Fitting a nanobody to a Campylobacterales DUF1902 protein

This site on a DUF1902 domain-containing protein from Campylobacterales presents two kinds of chemistry side by side. A strand carries acidic residues and a tryptophan, while neighbouring helices mix hydrophobic side chains with charged ones. A binder has to cover the oily surface without stranding polar groups away from water.

Target sequence: MPAIFTANVEESDNDTWVIRLTDTEDTRQVICKDMDDFSKQLALMSEDYGSDIEVQWSKDDDVTDEHFYELHQQMAKIKEDLDLDD

Starting nanobody: QVQLVETGGGLVQPGGSLRLSCTASGFTYFFDDENWVRQAPGKGLEWLSLIAVFDGEKSYADSVKGRFTISRDNAKNTLYLQMNSLQPDDTAVYFCARAFFGTPPDNLEAFYHWGQGTQVTVSS

Predicted starting complex, target first:
């Protein structure tokens, strides 16, 4: 069974959004300011698990369409970069 | 590498029910909507249902709405398709598949992780 993390997208100060990343095994939690930060923090938090992890995404109801679109674009960029590295 | 494995297919009489399971293993990057797709003998792929990665919102093709139910057990990393009121036209190989979230259901060419499929046969 993979180690399970949750990632919740939330509105934040100054018309911004963040990702609340939680390790469900030990309840460690960090706030990530964007997808690059999320990727870094996930790698740090999961280093003892290796690649046997899963992230379960959610978002708050008040996340704006504009911020969700921004998230979508950042995720798409990361996915393209991972595909190219293979 | 992600591997998806479908189970639960088989032979069932018309009006019967089956529950399909899809278990994921290996590395996943977790931006994906999870889908069920089928292919009847000699036919193209038909999208059936998805469950959205973010809020778990569910969508169904008109052909199965009201008869099929998609669900997910997050603790087991397992996707399900409950199929009720099965008819001979539901005979097909059923696949689970993942697509980057927000991919339109009819853009199956963009789906990129597929299981091997499980055969469902509805026969009188």
């Amino acid at each position: 069974m993979p180690a399970i993390f949750t990632a919740n997208v939330e509105e934040s100060d100054n018309d911004t959004w963040v990702i609340r990343l939680t390790d469900t095994e030990d309840t460690r939690q960090v706030i990530c300011k964007d997808m690059d930060d999320f990727s870094k923090q996930l790698a740090l938090m999961s280093e003892d698990y290796g690649s046997d992890i899963e992230v379960q995404w959610s978002k708050d109801d008040d996340v704006t369409d504009e911020h969700f679109y921004e998230l979508h674009q950042q995720m798409a960029k990361i996915k393209e970069d991972l595909d190219l590295d293979d | 590498q992600v591997q998806l494995v479908e189970t639960g297919g088989g032979l069932v009489q018309p009006g019967g029910s089956l529950r399909l399971s899809c278990t994921a293993s290996g590395f996943t990057y977790f931006f994906d909507d999870e889908n069920w797709v089928r292919q009847a003998p000699g036919k193209g792929l038909e999208w059936l249902s998805l469950i959205a990665v973010f809020d778990g919102e569910k969508s169904y093709a008109d052909s199965v709405k009201g008869r099929f139910t998609i669900s997910r057990d997050n603790a087991k990393n397992t996707l399900y398709l409950q199929m009720n009121s099965l008819q001979p036209d539901d005979t097909a190989v059923y696949f689970c598949a993942r697509a980057f979230f927000g991919t339109p259901p009819d853009n199956l060419e963009a789906f990129y992780h597929w299981g091997q499929g499980t055969q469902v046969t509805v026969s009188s």

All structures and binding outcomes here come from computation, not measurement. Residues are numbered sequentially along each chain, without an antibody scheme. Each variant is built on and compared with the working design, the best so far, and its changes carry forward only if it ranks better.

V53P, in CDR2, is predicted to weaken binding. Val53 rests against target Trp57, and the variant has no reliable modelled position. Proline restricts the backbone and may distort this loop.

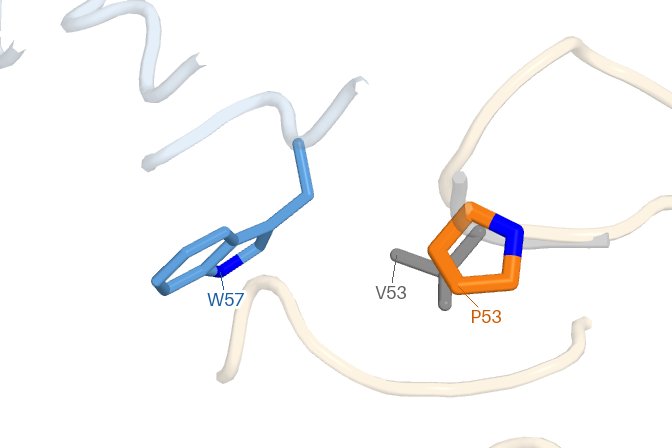
V53P on the earlier design's pose beside target Trp57, with the old side chain gray, the new one orange and the target blue. Dashes in these pictures mark polar contacts in a single prediction; the discussion ignores those that don't recur across predictions.

Together, F27N, F31Y and F54Y rank worse. Binder Phe27 touches target Ser51, while binder Phe31 and Phe54 both meet target Trp57 and Met75. The new placement is uncertain, but added hydroxyls may be costly in such oily surroundings.

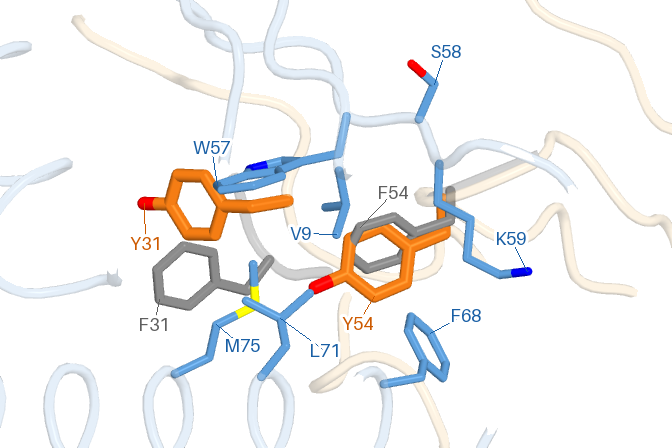
F54Y and F31Y on the earlier pose, near target Trp57, Phe68 and Met75.

The combination V53T, D55T and F100N is predicted to impair binding. It removes Asp55's salt bridge to target Lys59 and the Phe100 ring lying along target His72, Met75, Ala76 and Lys79. No dependable complex emerges, and either loss could matter.

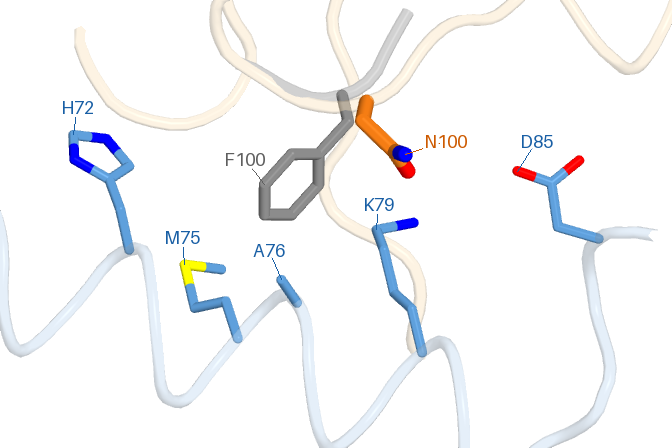
F100N beside target His72, Met75, Ala76 and Lys79.

With F30G, F101P and Y112E, the variant ranks far better. Phe30 lay against target Glu54 and Val55, whereas Gly30 only grazes the strand. Nearby, binder Gly26 gains backbone hydrogen bonds to target Asp52 and Ile53, and binder Phe27 reaches target Leu42, suggesting that less bulk lets CDR1 settle in. In CDR3, Pro101 gives up the ring's packing but keeps the backbone bond to target His72, and Glu112 adds a salt bridge to target Lys79. No single change can be credited, and all three enter the working design.

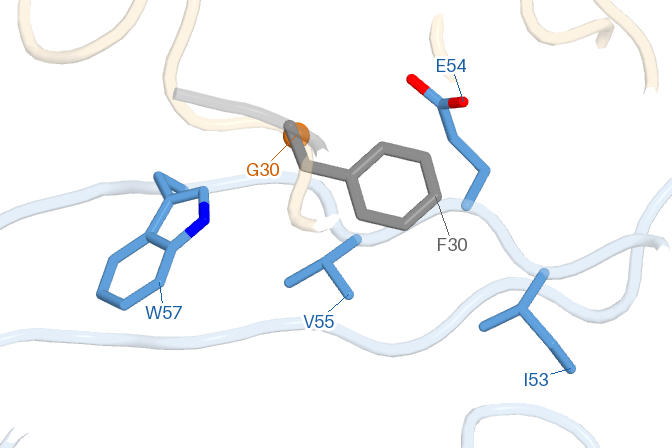
F30G beside target Ile53, Glu54, Val55 and Trp57.

T28M is predicted to weaken binding greatly. Thr28 pairs its backbone with target Ile53 and touches target Glu54. The variant cannot be placed reliably; perhaps a long, nonpolar side chain suits this acidic stretch poorly.

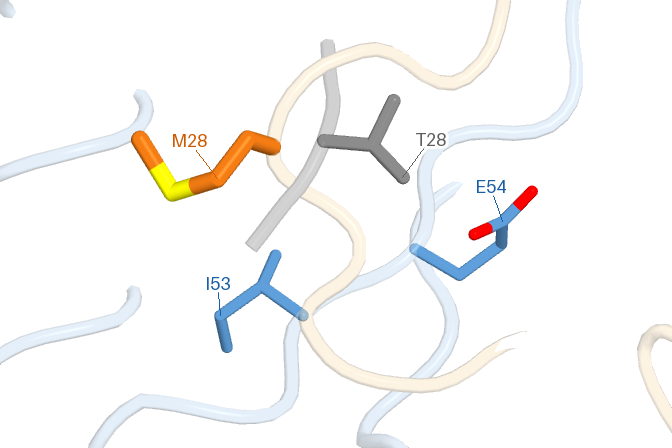
T28M on the earlier pose, with target Ile53 and Glu54.

Pairing D32Y with F54I ranks far worse. Asp32 formed a salt bridge with target Lys79, and Phe54 nestled among target Trp57, Phe68, Leu71 and Met75. A charge and a ring disappear together, leaving the binding geometry unresolved.

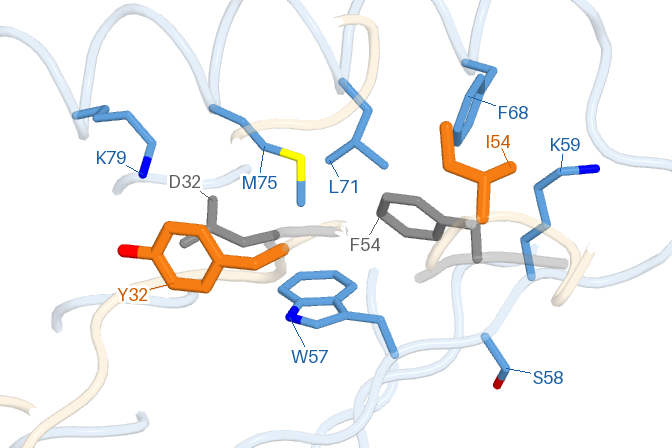
F54I and D32Y on the earlier pose, near target Trp57, Phe68 and Lys79.

F54E, F100W and P101G are predicted to impair binding severely. With no trustworthy structure, several causes are plausible: a charge in Phe54's hydrophobic pocket, a larger ring against the target helix, or a looser backbone where Pro101 bonded to target His72.

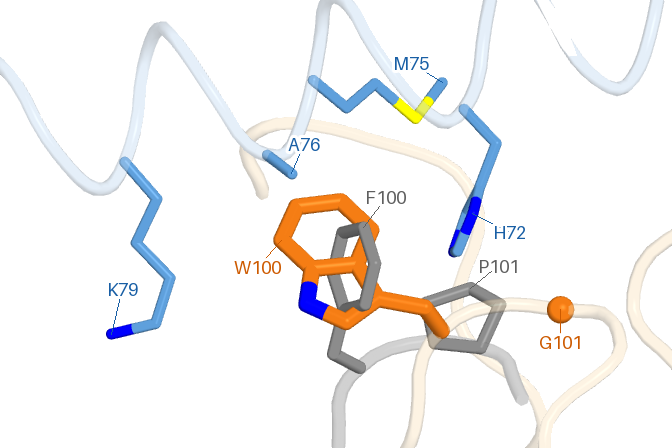
F100W and P101G beside target His72, Met75, Ala76 and Lys79.

P101V alone is predicted to strengthen binding, and it is kept. The backbone bond to target His72 persists, while binder Phe31 gains contact with target Ile78 and binder Phe54 with target Ser58. Valine may let the loops seat more comfortably than proline does, even though binder Glu112 now approaches the like charge of target Asp83.

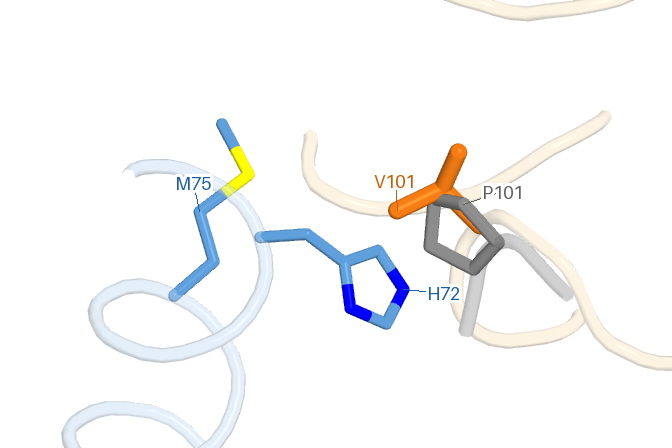
P101V with target His72 and Met75.

The variant carrying F27I, F54M and R98L ranks far worse. Ile27 stays on the strand but loses target Leu42, and Met54 misses target Ser58, Lys59 and Leu71. Leu98 cannot replace arginine's salt bridge to target Glu54, so both packing and charge pairing suffer.

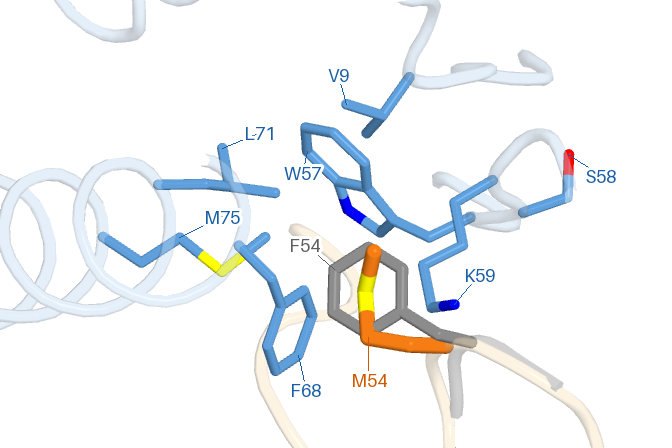
F54M among target Trp57, Phe68, Leu71 and Met75.

On its own, F100I is predicted to weaken binding sharply. Phenylalanine spans target His72, Met75, Ala76 and Lys79, but isoleucine reaches only Lys79. Hydrophobicity alone seems insufficient here: a broad, flat ring can cover successive helical turns that a short, branched chain cannot.

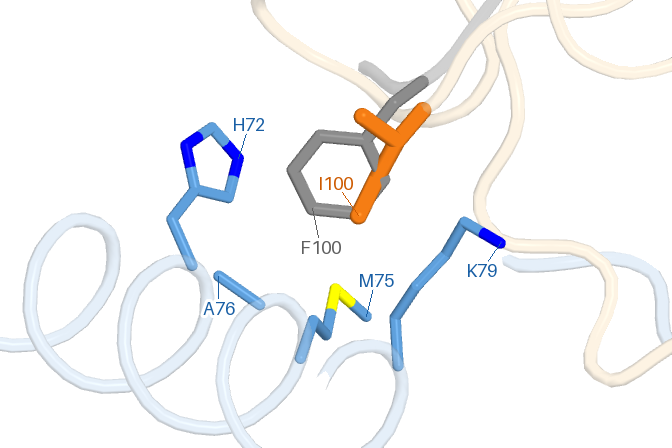
F100I against target His72, Met75, Ala76 and Lys79.

T28K with V53Q is predicted to improve binding. Lys28 retains threonine's backbone pairing with target Ile53, extends it to Val55, and forms salt bridges with target Asp52 and Glu54. Gln53 touches target Trp57 as valine did. The contacts point toward lysine complementing the acidic strand, although its effect is not isolated. Both changes join the working design.

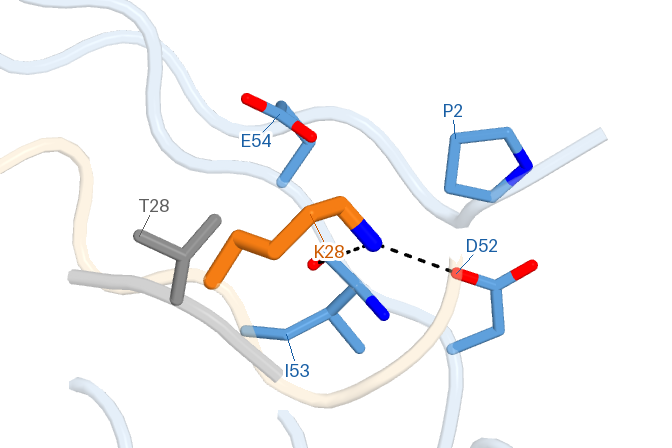
T28K beside target Pro2, Asp52, Ile53 and Glu54.

Combining K28T and V101P ranks far worse. Thr28 loses the salt bridges and the backbone pairing with target Val55, while Pro101 keeps its hydrogen bond to target His72 but no longer nestles against it. Gln53 is still present, so it cannot sustain the predicted gains by itself.

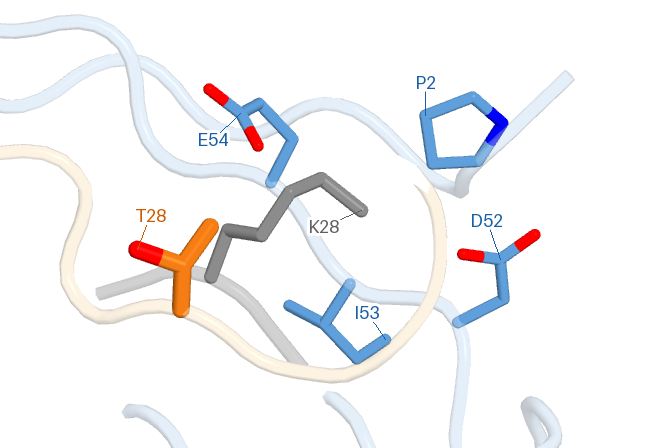
K28T beside target Pro2, Asp52, Ile53 and Glu54.

F54W is predicted to impair binding. Tryptophan keeps phenylalanine's partners and adds target Val9 and Lys59, while binder Val101 loses its packing against target His72. The contacts do not clearly explain the result, a reminder that touching more residues need not mean fitting better.

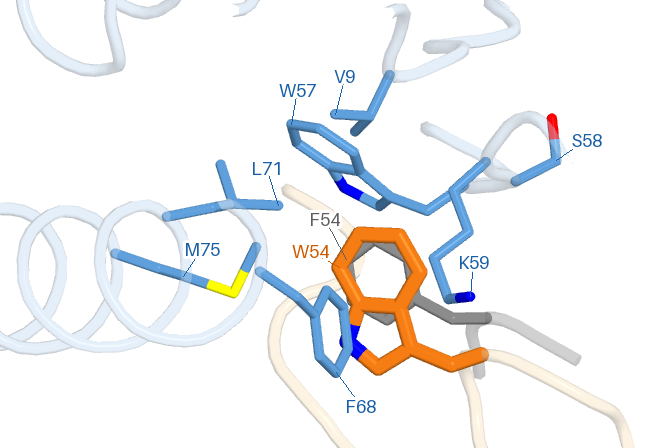
F54W among target Val9, Trp57, Lys59, Phe68 and Met75.

A variant with K28R, G30D and F54S ranks far worse. Its placement is uncertain. Arginine preserves the charge facing target Asp52 and Glu54, but Asp30 adds an acid near that strand, and Ser54 is probably too small and polar for the pocket beside target Trp57.

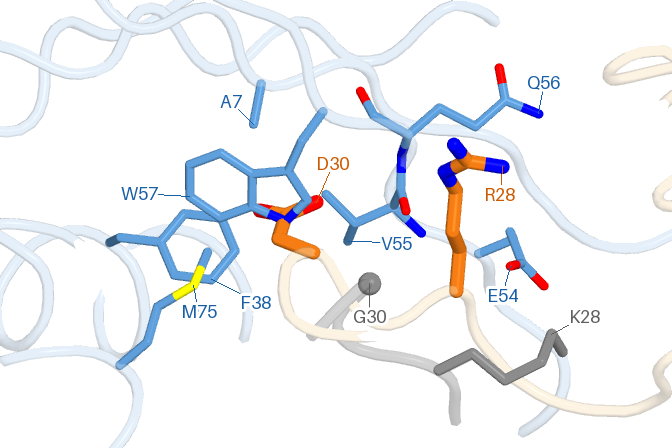
K28R and G30D on the earlier pose, near target Glu54, Val55 and Trp57.

G30W, R98H and F100W together are predicted to weaken binding markedly. No convincing complex results. Histidine, shorter and mostly neutral, is unlikely to keep Arg98's salt bridge to target Glu54, and the tryptophans may crowd the strand and helix.

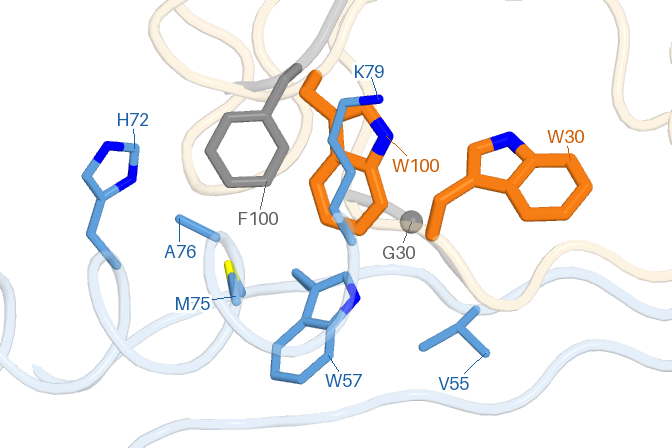
F100W and G30W with target Val55, Trp57, His72 and Met75.

The set K28T, G30W and Q53V ranks far worse. Trp30 lies across target Leu42 and the strand, but Thr28 leaves that strand and binder Gly26 loses its hydrogen bonds there. Val53 still meets target Trp57. The large ring appears to displace CDR1's backbone pairing, echoing the arrangement with Phe30.

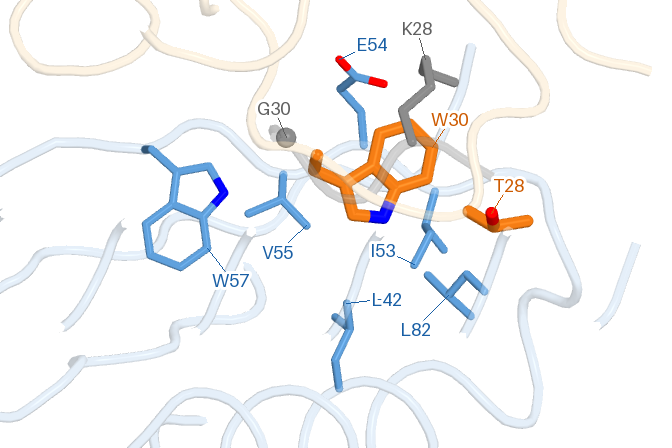
K28T and G30W, with the old binder laid onto the new pose, near target Leu42, Ile53, Glu54 and Val55.

For F31Y with F54I, the prediction is greatly impaired binding. Tyr31 trades target Phe38 for Leu82, and Ile54 loses target Ser58 and Leu71. The disturbance seems to spread, as binder Lys28 loses its bridge to target Glu54 and CDR3 loses packing and a hydrogen bond at target His72.

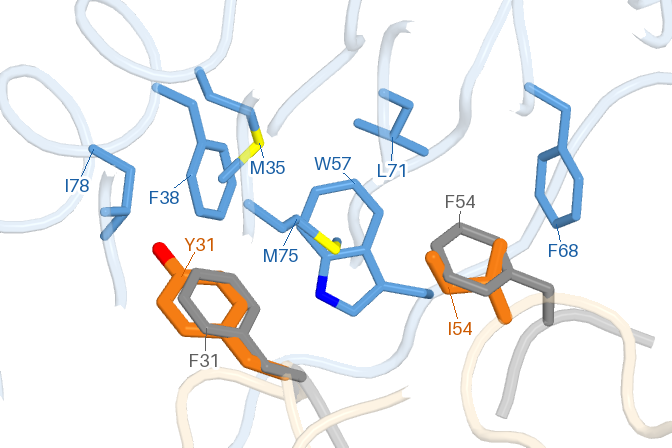
F54I and F31Y among target Met35, Phe38, Trp57, Leu71 and Met75.

Y29R plus R98H ranks far worse. Tyr29 lay against target Leu42 and Leu82, an unwelcoming setting for a charge, and Arg98 paired with target Glu54. Without a reliable structure, either change could be responsible.

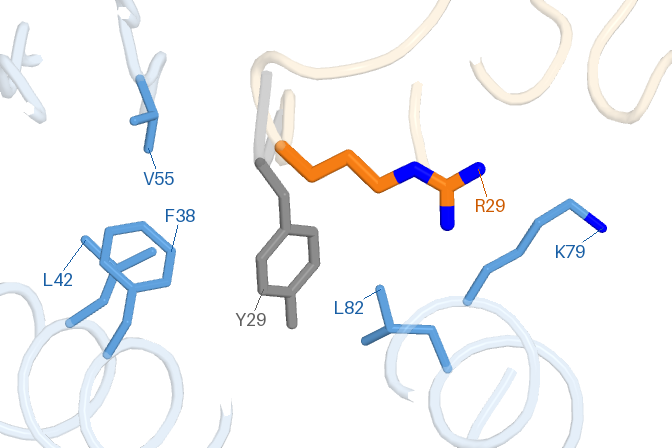
Y29R near target Phe38, Leu42, Lys79 and Leu82.

K28H and F54I are predicted to weaken binding. His28 preserves backbone pairing with target Ile53 and Val55 but forms no salt bridges. Ile54 again falls short of target Leu71, and CDR3 again loses contacts with target His72.

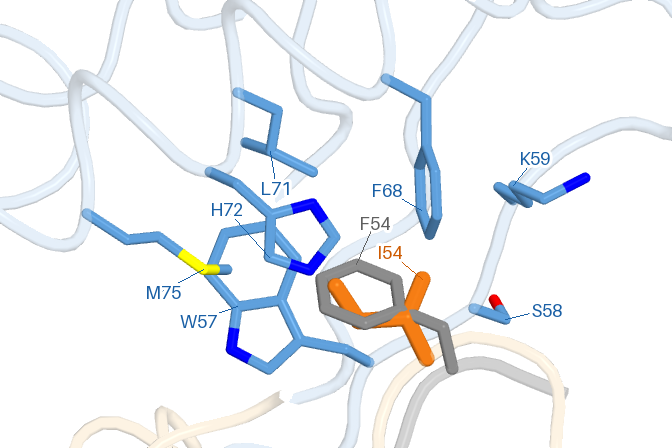
F54I among target Trp57, Phe68, Leu71, His72 and Met75.

The best design overall carries T28K, F30G, V53Q, F101V and Y112E. It ranks far better than the start, and its interface is predicted with confidence.

Final nanobody: QVQLVETGGGLVQPGGSLRLSCTASGFKYGFDDENWVRQAPGKGLEWLSLIAQFDGEKSYADSVKGRFTISRDNAKNTLYLQMNSLQPDDTAVYFCARAFVGTPPDNLEAFEHWGQGTQVTVSS

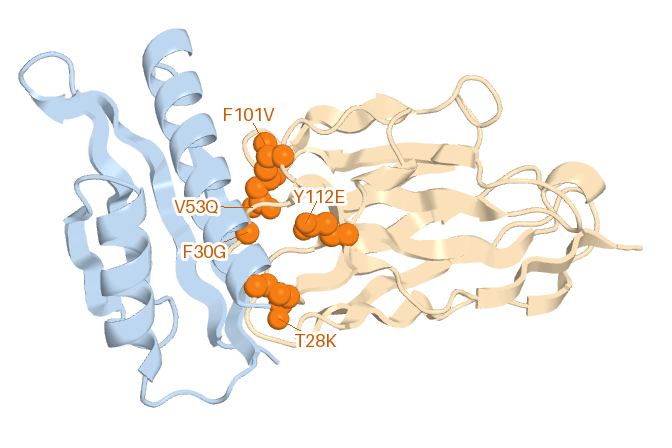
The whole final complex, with the target pale blue, the binder pale orange and side chains that differ from the start as orange spheres.

Along the target's acidic strand, the predictions favor a CDR1 that pairs backbone to backbone, with lysine at binder position 28, glycine at 30 and support from Arg98. On the hydrophobic surface they favor the binder's aromatic Phe27, Tyr29, Phe31, Phe54 and Phe100. Valine is preferred to proline at 101, beside target His72, and binder Glu112 supplies a partner for target Lys79. The evidence is most direct for Phe54, Phe100 and Val101, where single changes isolate the effect; most other preferences rest on combined changes.

The predictions disfavor bulk at binder position 30, proline at 53, methionine at 28, and the loss of charges that pair with the target. They also discourage resizing the rings at 54 and 100 or making them polar, since phenylalanine appears to match both the shape and the oily character of those surfaces.